Fitting a small helical binder to a bacterial phosphohydrolase

The surface in question is a largely helical face of a phosphohydrolase from an Erysipelotrichaceae bacterium. It combines leucines, isoleucines and a tryptophan with a cluster of aspartates and a few arginines, and a 65-residue minibinder lays three helices across it.

Target sequence: MAYSTGQRSVNLEIIILASTLHDVYDYKLSGDEKAGPKAATDWLVRCGADVDLIKHVVEIIETMSFKGQVHRPMQTIEGKIVQDADRLDAVGAIGIARAFAFGGTQGREIFNPEIPYRENLSSTDYKNKTLQTTSLNHFYEKLFKLDGHYNTPLANKIGHQRHEFMMNYVEALLKECGASENEFARKLKHI

Starting binder: MRELYRRIVEELIEENPSDSARRFFLYSRFRDLAEIVVEALRETGEDPPEVIEVFRGLLSFLRRS

Predicted starting complex, target first:
Amino acid sequence: MAYSTGQRSVNLEIIILASTLHDVYDYKLSGDEKAGPKAATDWLVRCGADVDLIKHVVEIIETMSFKGQVHRPMQTIEGKIVQDADRLDAVGAIGIARAFAFGGTQGREIFNPEIPYRENLSSTDYKNKTLQTTSLNHFYEKLFKLDGHYNTPLANKIGHQRHEFMMNYVEALLKECGASENEFARKLKHI
Amino acid sequence: MRELYRRIVEELIEENPSDSARRFFLYSRFRDLAEIVVEALRETGEDPPEVIEVFRGLLSFLRRS
């Protein structure tokens, strides 16, 4: 039996709840960074969830939501695992699909060599809809920076494989667009 | 865990249909979670097969519509 009658080192319910509620109640474009955690709390209360479970799930969601200049590390193995899976969802083949699907819903261009990527974006800058950006810029501004920064060894292994795939994808995309000699292509060689 | 899967699908996913890609991406995310959790449990000597069945149950509910 995978579970003993005692405590397991990893609480699956917390992981499933935090991962799902964070995704469903993602208010990235809202000015209220507490809207997501509040919605998750309200749903869990309606479900009759234990107070300690709610506290832990919401803490994970809140920690994931502070992605700007002020970071605090995940405090629990469940939080670390949840964060790793969230980051892995953004990279590799699935990450490419996710980035362009999201860009499409936002009316973003796929790529425009006249719109530069920005080296040190804050989470506030990512949420600022008045900043011109493209779906490809997101790769340079955030996605390529995830490699090597996962919480668990397996996530770092998978993440690196997905990072390599994305690098090859972007290189091919730039060549097909006739952009193999621009700033984007030169930067790619030094990532 | 079955009642949790039902509430996730019915209340969180189906009641918020504006993101037609959500089920696809949640499915992918839970596959990644399953791999990471199983590896973490093996590092502590815990038996992962029943944990794998928990994630299979959730993935099955995510495919139903």
């Amino acid at each position: 039996m995978a579970y003993s009658t005692g405590q397991r080192s990893v609480n699956l319910e917390i992981i499933i709840l935090a991962s799902t509620l964070h995704d469903v109640y993602d208010y990235k474009l809202s000015g209220d960074e507490k809207a997501g955690p509040k919605a998750a709390t309200d749903w869990l209360v309606r479900c009759g969830a234990d107070v300690d479970l709610i506290k832990h799930v919401v803490e994970i969601i809140e920690t994931m939501s502070f992605k700007g200049q002020v970071h605090r590390p995940m405090q629990t193995i469940e939080g670390k695992i949840v964060q790793d899976a969230d980051r892995l969802d953004a990279v590799g083949a699935i990450g490419i699909a996710r980035a362009f699907a999201f860009g499409g819903t936002q009316g973003r261009e796929i790529f425009n060599p006249e719109i530069p990527y920005r080296e040190n974006l804050s989470s506030t800058d990512y949420k600022n809809k008045t900043l011109q950006t493209t779906s490809l810029n997101h790769f340079y501004e955030k996605l390529f920076k995830l490699d090597g920064h996962y919480n668990t060894p397996l996530a770092n292994k998978i993440g690196h494989q997905r990072h390599e795939f994305m690098m090859n994808y972007v290189e091919a995309l730039l060549k097909e667009c006739g952009a193999s000699e621009n700033e984007f292509a030169r930067k790619l060689k030094h990532i | 865990m079955r009642e949790l899967y039902r509430r996730i699908v019915e209340e969180l996913i189906e009641e918020n249909p504006s993101d037609s890609a959500r089920r696809f991406f949640l499915y992918s995310r839970f596959r990644d979670l399953a791999e990471i959790v199983v590896e973490a449990l093996r590092e502590t000597g815990e038996d992962p097969p029943e944990v794998i069945e928990v994630f299979r149950g959730l993935l099955s509910f995510l495919r139903r519509s």

All structures and outcomes here are model predictions, with no experiment behind them. At each step, a script applies several mutations together to the working design, the best binder so far. Mutated positions always belong to the binder.

Step 1 makes Y5→S and F25→K, and predicted affinity increases. In helix 1, the small serine settles against the target's I16, which tyrosine only grazed. In helix 2, lysine gives up phenylalanine's contact with target I94 and stays beside R98, a like charge. That looks unhelpful, so the serine may be responsible, though the pair cannot be separated. Both enter the working design.

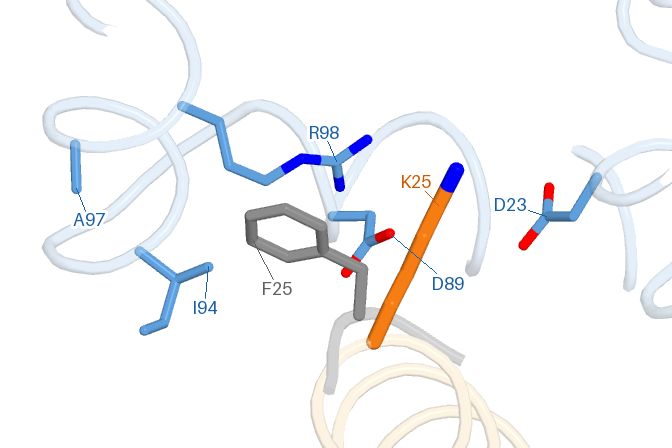
F25→K near target D23, D89, I94 and R98, with the old side chain gray, the new one orange and target residues blue. Here and below, any dashes link polar atoms that lie close in one sampled model; the text goes by what most predictions agree on, which may be fewer bonds.

Step 2 combines E11→R, K25→E, I36→E and L41→I, and the binder is far less likely to bind, by the model. No reliable pose emerges. Previously, E11 hydrogen-bonded to the target's W43 and I36 lay against its I81. Removing that hydrogen-bond acceptor and putting a charge on a greasy contact are both plausible costs.

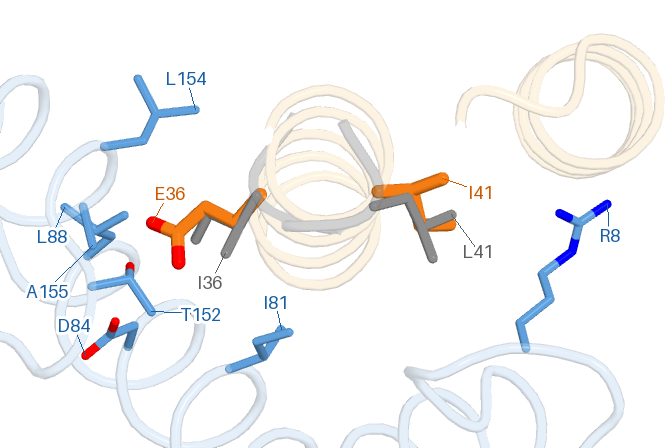
I36→E and L41→I overlaid on the earlier pose, near target R8, I81, T152 and L154.

With E3→P and E39→D, step 3 ranks higher. Position 3 still only brushes the target's E13, and position 39 still meets its L154, so the contacts do not explain the gain. Both mutations are kept.

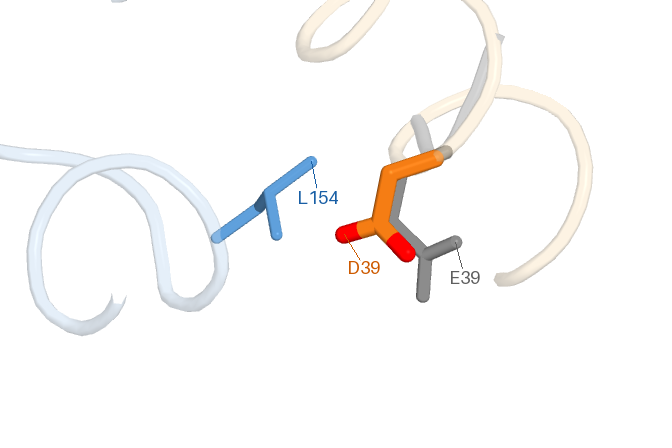
E39→D beside target L154.

Step 4, I8→K with F55→L, is predicted to be damaging. The binder's I8 sat among target L17, T20, L21 and W43, a mostly nonpolar patch that suits a charge poorly. Lysine reaches W43 and C47 instead. In helix 3, position 55 trades the target's I16 for its L12.

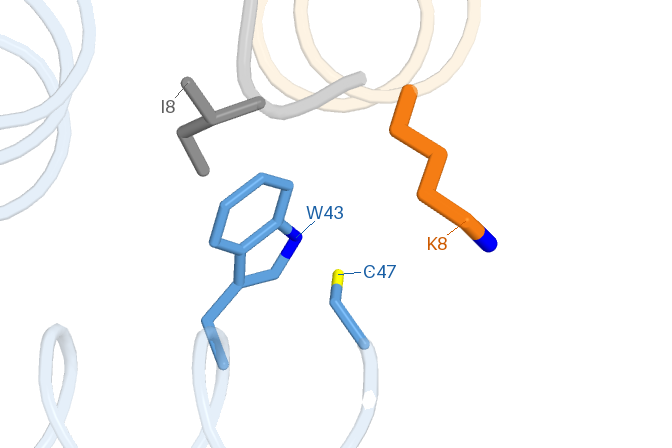
I8→K near target W43 and C47, with the old binder overlaid on the new pose.

Predicted affinity falls sharply in step 5, which brings L4→F, V37→A, A40→M and E46→D. Phenylalanine loses leucine's contacts with target W43, C47 and A49. Alanine pulls back from the target's L12 and I81, and the shorter aspartate no longer hydrogen-bonds to its S9. Methionine adds contacts around target I81, apparently too little to compensate.

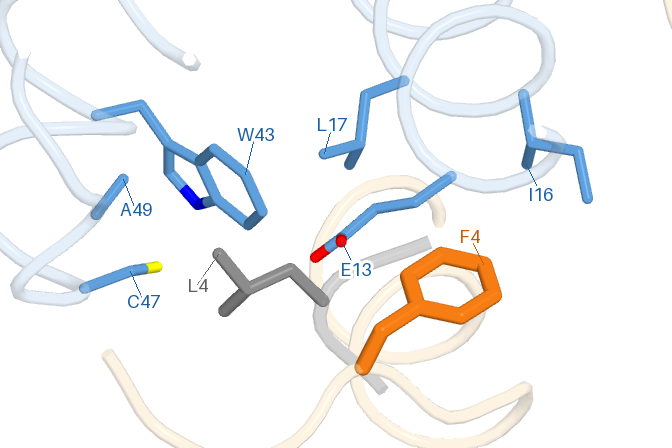
L4→F among target E13, L17, W43, C47 and A49.

K25→S and E35→K, in step 6, are predicted to be tolerated, with little change in rank. Serine gains a hydrogen bond to the target's R98, while the new lysine sits near the like charge of its R162. These effects may cancel or may both be small. The working design stays as it is.

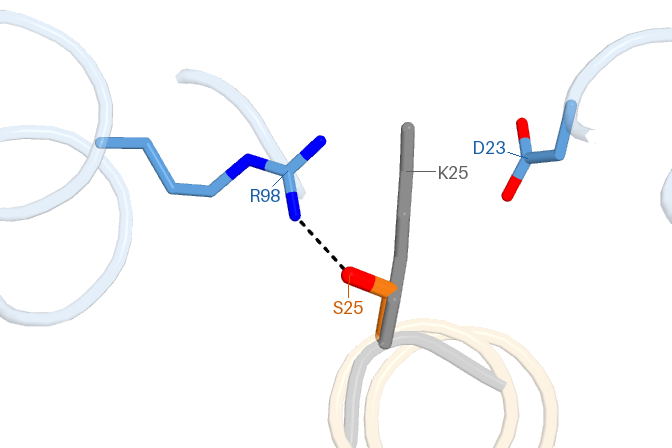
K25→S near target D23 and R98.

Step 7 pairs S5→Q with R29→K and ranks lower. The binder's S5 hydrogen-bonds to target E13 through both backbone and side chain, and glutamine loses these bonds. Its R29 forms salt bridges with target D23, D86 and D89, of which lysine keeps D23 and D86. Either loss could matter.

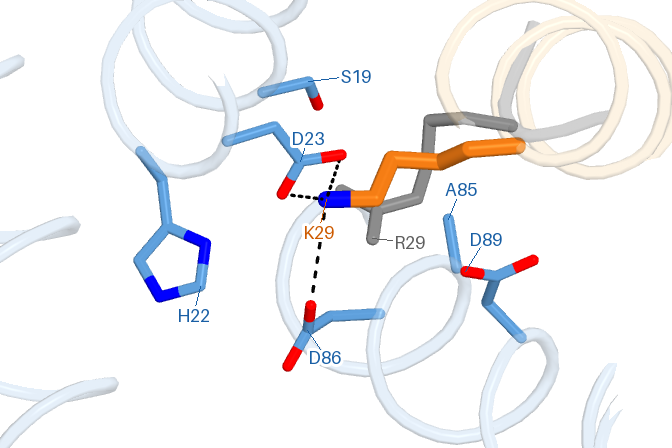
R29→K facing target D23, D86 and D89.

After S5→E and V37→A in step 8, the model finds binding much less likely. The hydrogen bonds from position 5 disappear again, and an acid now sits near the target's acidic E13. Alanine also leaves target L12 and I81 scarcely covered.

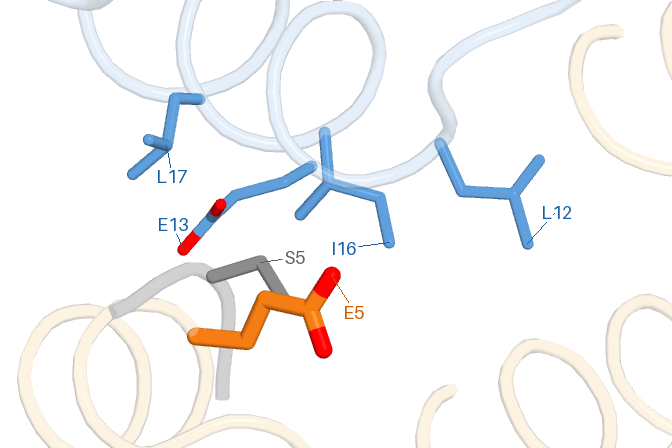
S5→E beside target E13 and I16.

Step 9 tries R29→K with F30→L, and predicted affinity is about unchanged. Lysine again bridges to target D23 and D86, while leucine loosens the contact with its I16. Since lysine is tolerated here, S5→Q becomes the likelier cause of the drop in step 7. Neither mutation is kept.

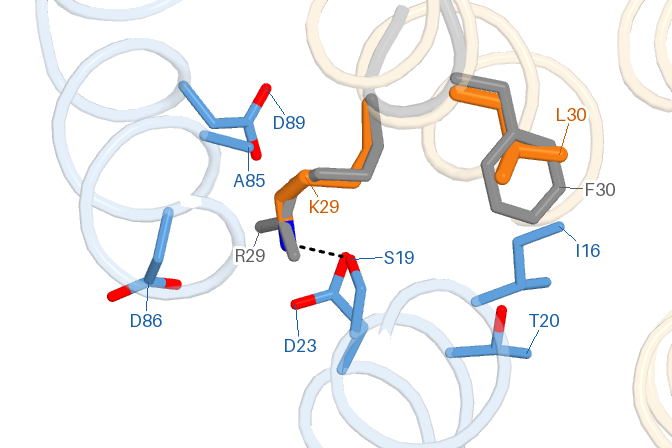
R29→K and F30→L near target I16, T20, D23, D86 and D89.

Step 10 introduces I8→W, R29→Y, L33→E and V51→F, and ranks far lower. The model cannot place this binder with confidence. The mutations enlarge two nonpolar contact residues, remove the positive charge facing the target's aspartates, and put an acid where L33 met target I15, I81 and A85. Any of these could be responsible.

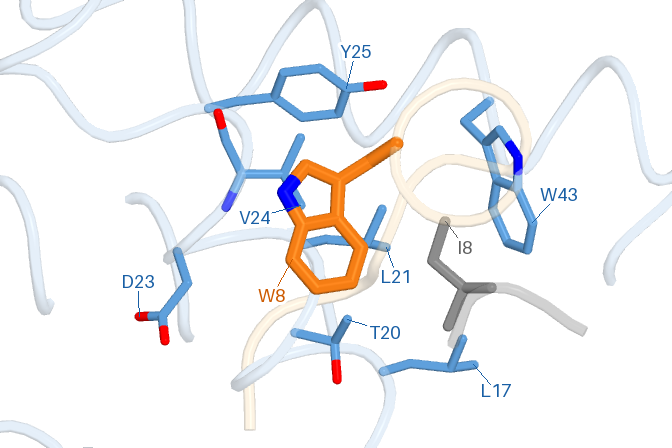
I8→W overlaid on the earlier pose, among target L17, T20, L21 and W43.

L4→M, I8→E, L33→Y and E43→N make up step 11, which is predicted to be very damaging. Methionine keeps most of leucine's contacts, tyrosine extends to target S19 and V82, and position 43 has no steady contact either way. The clearest loss is at position 8, where glutamate leaves target L17, T20 and L21. The binder's S5 also loses its bonds to target E13.

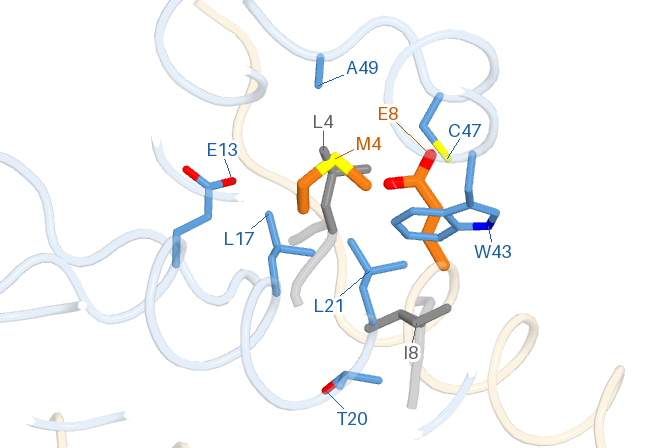
L4→M and I8→E near target E13, L17, T20, L21 and W43.

Step 12 makes S5→F and S28→K, and predicted affinity decreases. Phenylalanine still touches the target's I16, but the hydrogen bonds from positions 4 and 5 to its E13 are gone, suggesting that bulk unseats the start of helix 1. Lysine gains contact with target I94 but approaches the positive R162.

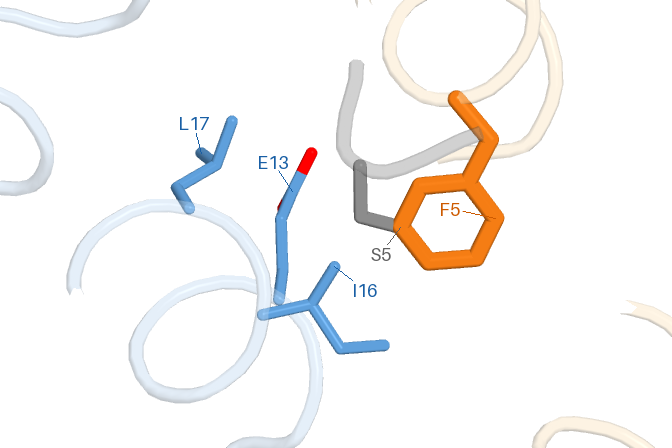
S5→F beside target E13, I16 and L17.

In step 13, L33→F, I36→F, T44→S and L58→F send the design far down the ranking. F33 loses target I81 while reaching S19 and V82, and F36 spreads toward target L88, L154 and I158. Little changes at 44 or 58. Broader contact need not mean better fit, and the rings may crowd helix 2 against the target.

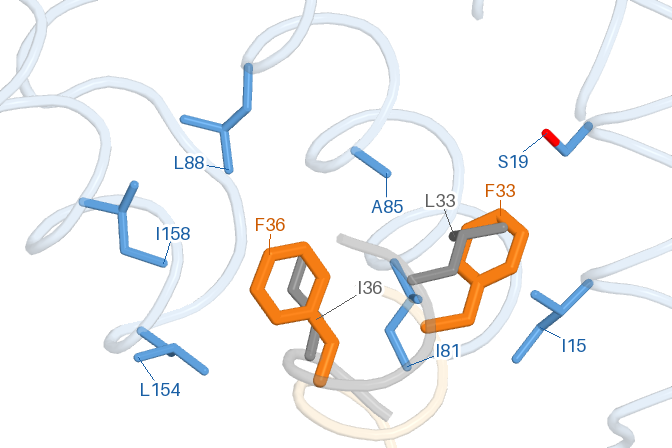
I36→F and L33→F among target I15, I81, A85, L88 and L154.

Step 14, L4→K and L33→N, leaves the binder much less likely to bind, by the model. Lysine abandons the target's L17, W43, C47 and A49 for a hydrogen bond to its G48 backbone. Asparagine retains only a glancing touch on target A85. Polar groups seem poor substitutes for this nonpolar coverage.

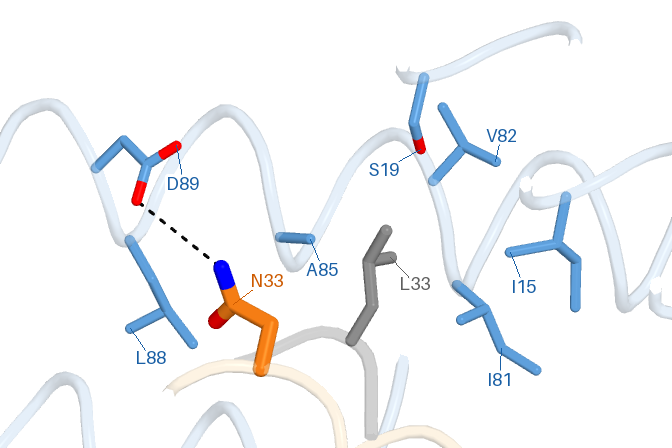
L33→N near target I15, I81 and A85.

D32→Q and L58→M leave the ranking essentially level in step 15. Glutamine gives up a salt bridge to the target's R162, but escapes the like charge of its D89 and adds contact with A85. Methionine holds target I16 more loosely. The salt bridge appears dispensable, and the working design is unchanged.

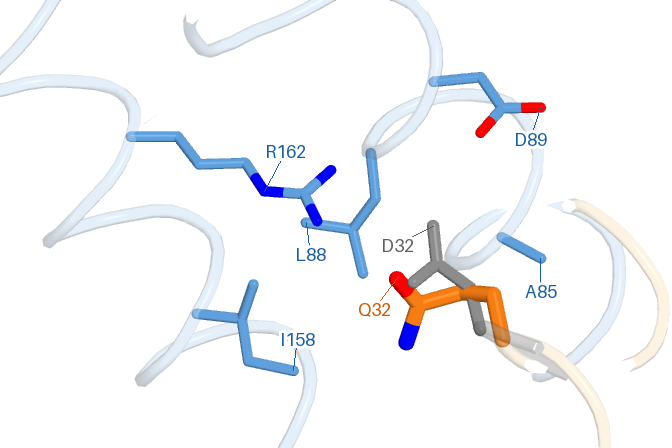
D32→Q among target A85, L88, D89 and R162.

With L12→K and L33→W in step 16, predicted affinity drops steeply. Lysine keeps contact with the target's V24 and adds a hydrogen bond to its Y25. Tryptophan, however, lies against target I15 and I16 and loses I81 and A85, perhaps because it is too large for leucine's place.

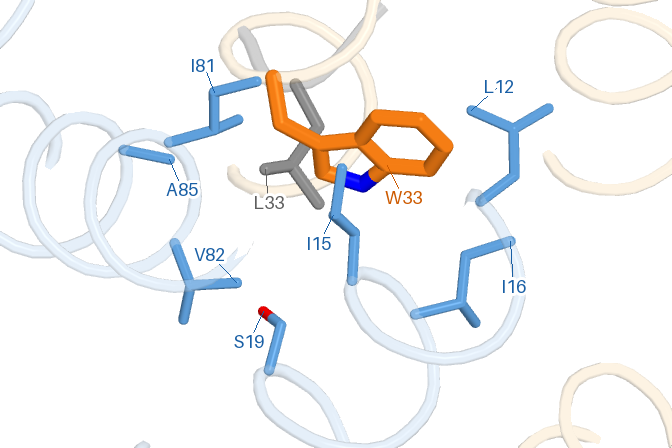
L33→W near target I15, I16, I81 and A85.

Step 17 brings I8→L, L12→V, D32→L and E35→D, and is predicted to be advantageous. L8 and V12 preserve their predecessors' contacts, and D35 remains peripheral. L32 rests against target A85 and L88, giving up the salt bridge to R162 and the repulsion from D89. Leucine may suit this spot better than the glutamine of step 15, though no variant isolates it. All four are carried forward.

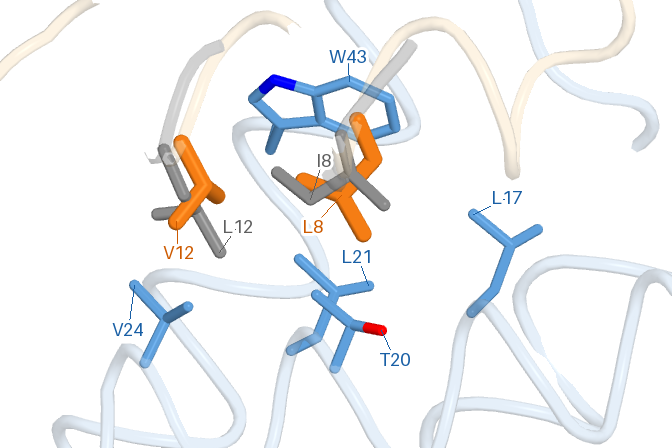
I8→L and L12→V against target L17, T20, L21, V24 and W43.

Step 18, N16→Y and F24→L, ranks far lower. Neither original residue made steady contact. The tyrosine, in a binder loop, now hydrogen-bonds to target D23 and touches V24, while leucine skims R98. Meanwhile the binder's L4 loses target E13, L17 and A49, so the new loop contact may come at the price of shifting helix 1.

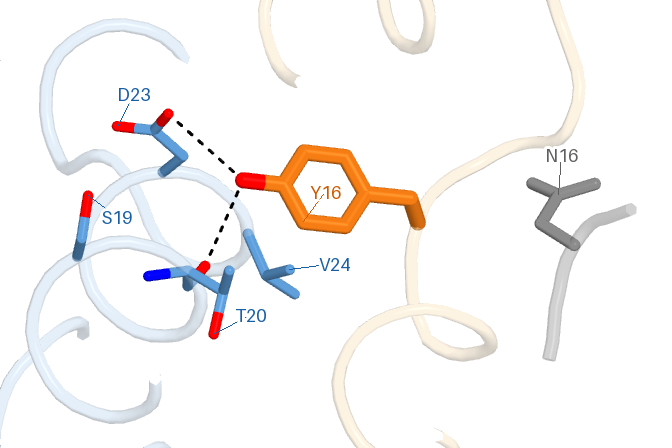
N16→Y near target D23 and V24, with the old binder overlaid on the new pose.

The best design is the one from step 17, carrying E3→P, Y5→S, I8→L, L12→V, F25→K, D32→L, E35→D and E39→D. It ranks far above the start, and its predicted interface is confident.

Final binder: MRPLSRRLVEEVIEENPSDSARRFKLYSRFRLLADIVVDALRETGEDPPEVIEVFRGLLSFLRRS

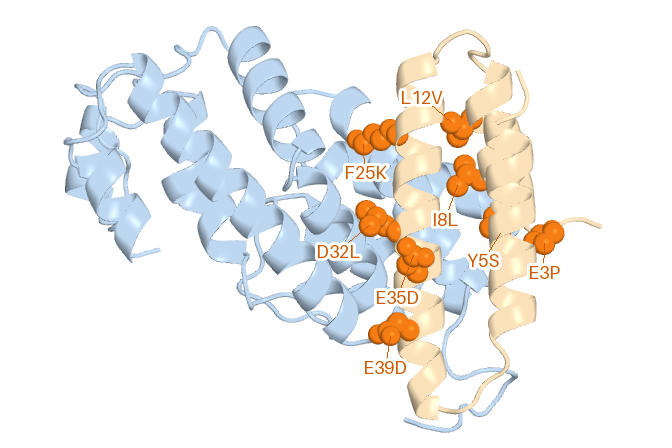
The final complex, with the target pale blue, the binder pale orange and side chains that differ from the start as orange spheres.

Because mutations always came in groups, what this target wants is an inference from recurring patterns. On binder helix 1, the predictions favor leucine at 4 and leucine or isoleucine at 8, covering the target's patch around L17, L21 and W43. Between them, a small serine at 5 hydrogen-bonds to target E13.

On helix 2, they favor a positive side chain at 29 facing the target's aspartates, with arginine retained and lysine tolerated. Beyond it comes an aliphatic run of L32, L33, I36 and V37, covering target L12, I15, I81, A85 and L88. Helix 3 adds nonpolar cover for the target's L12 and I16, while binder E11 and E46 hydrogen-bond to target W43 and S9.

The predictions argue against charges at binder positions 4 and 8, larger residues at 5, aromatic or polar replacements for L33, and trimming V37 to alanine. On this surface they favor moderately sized side chains that leave the helices seated, even when a bulkier one would touch more of the target.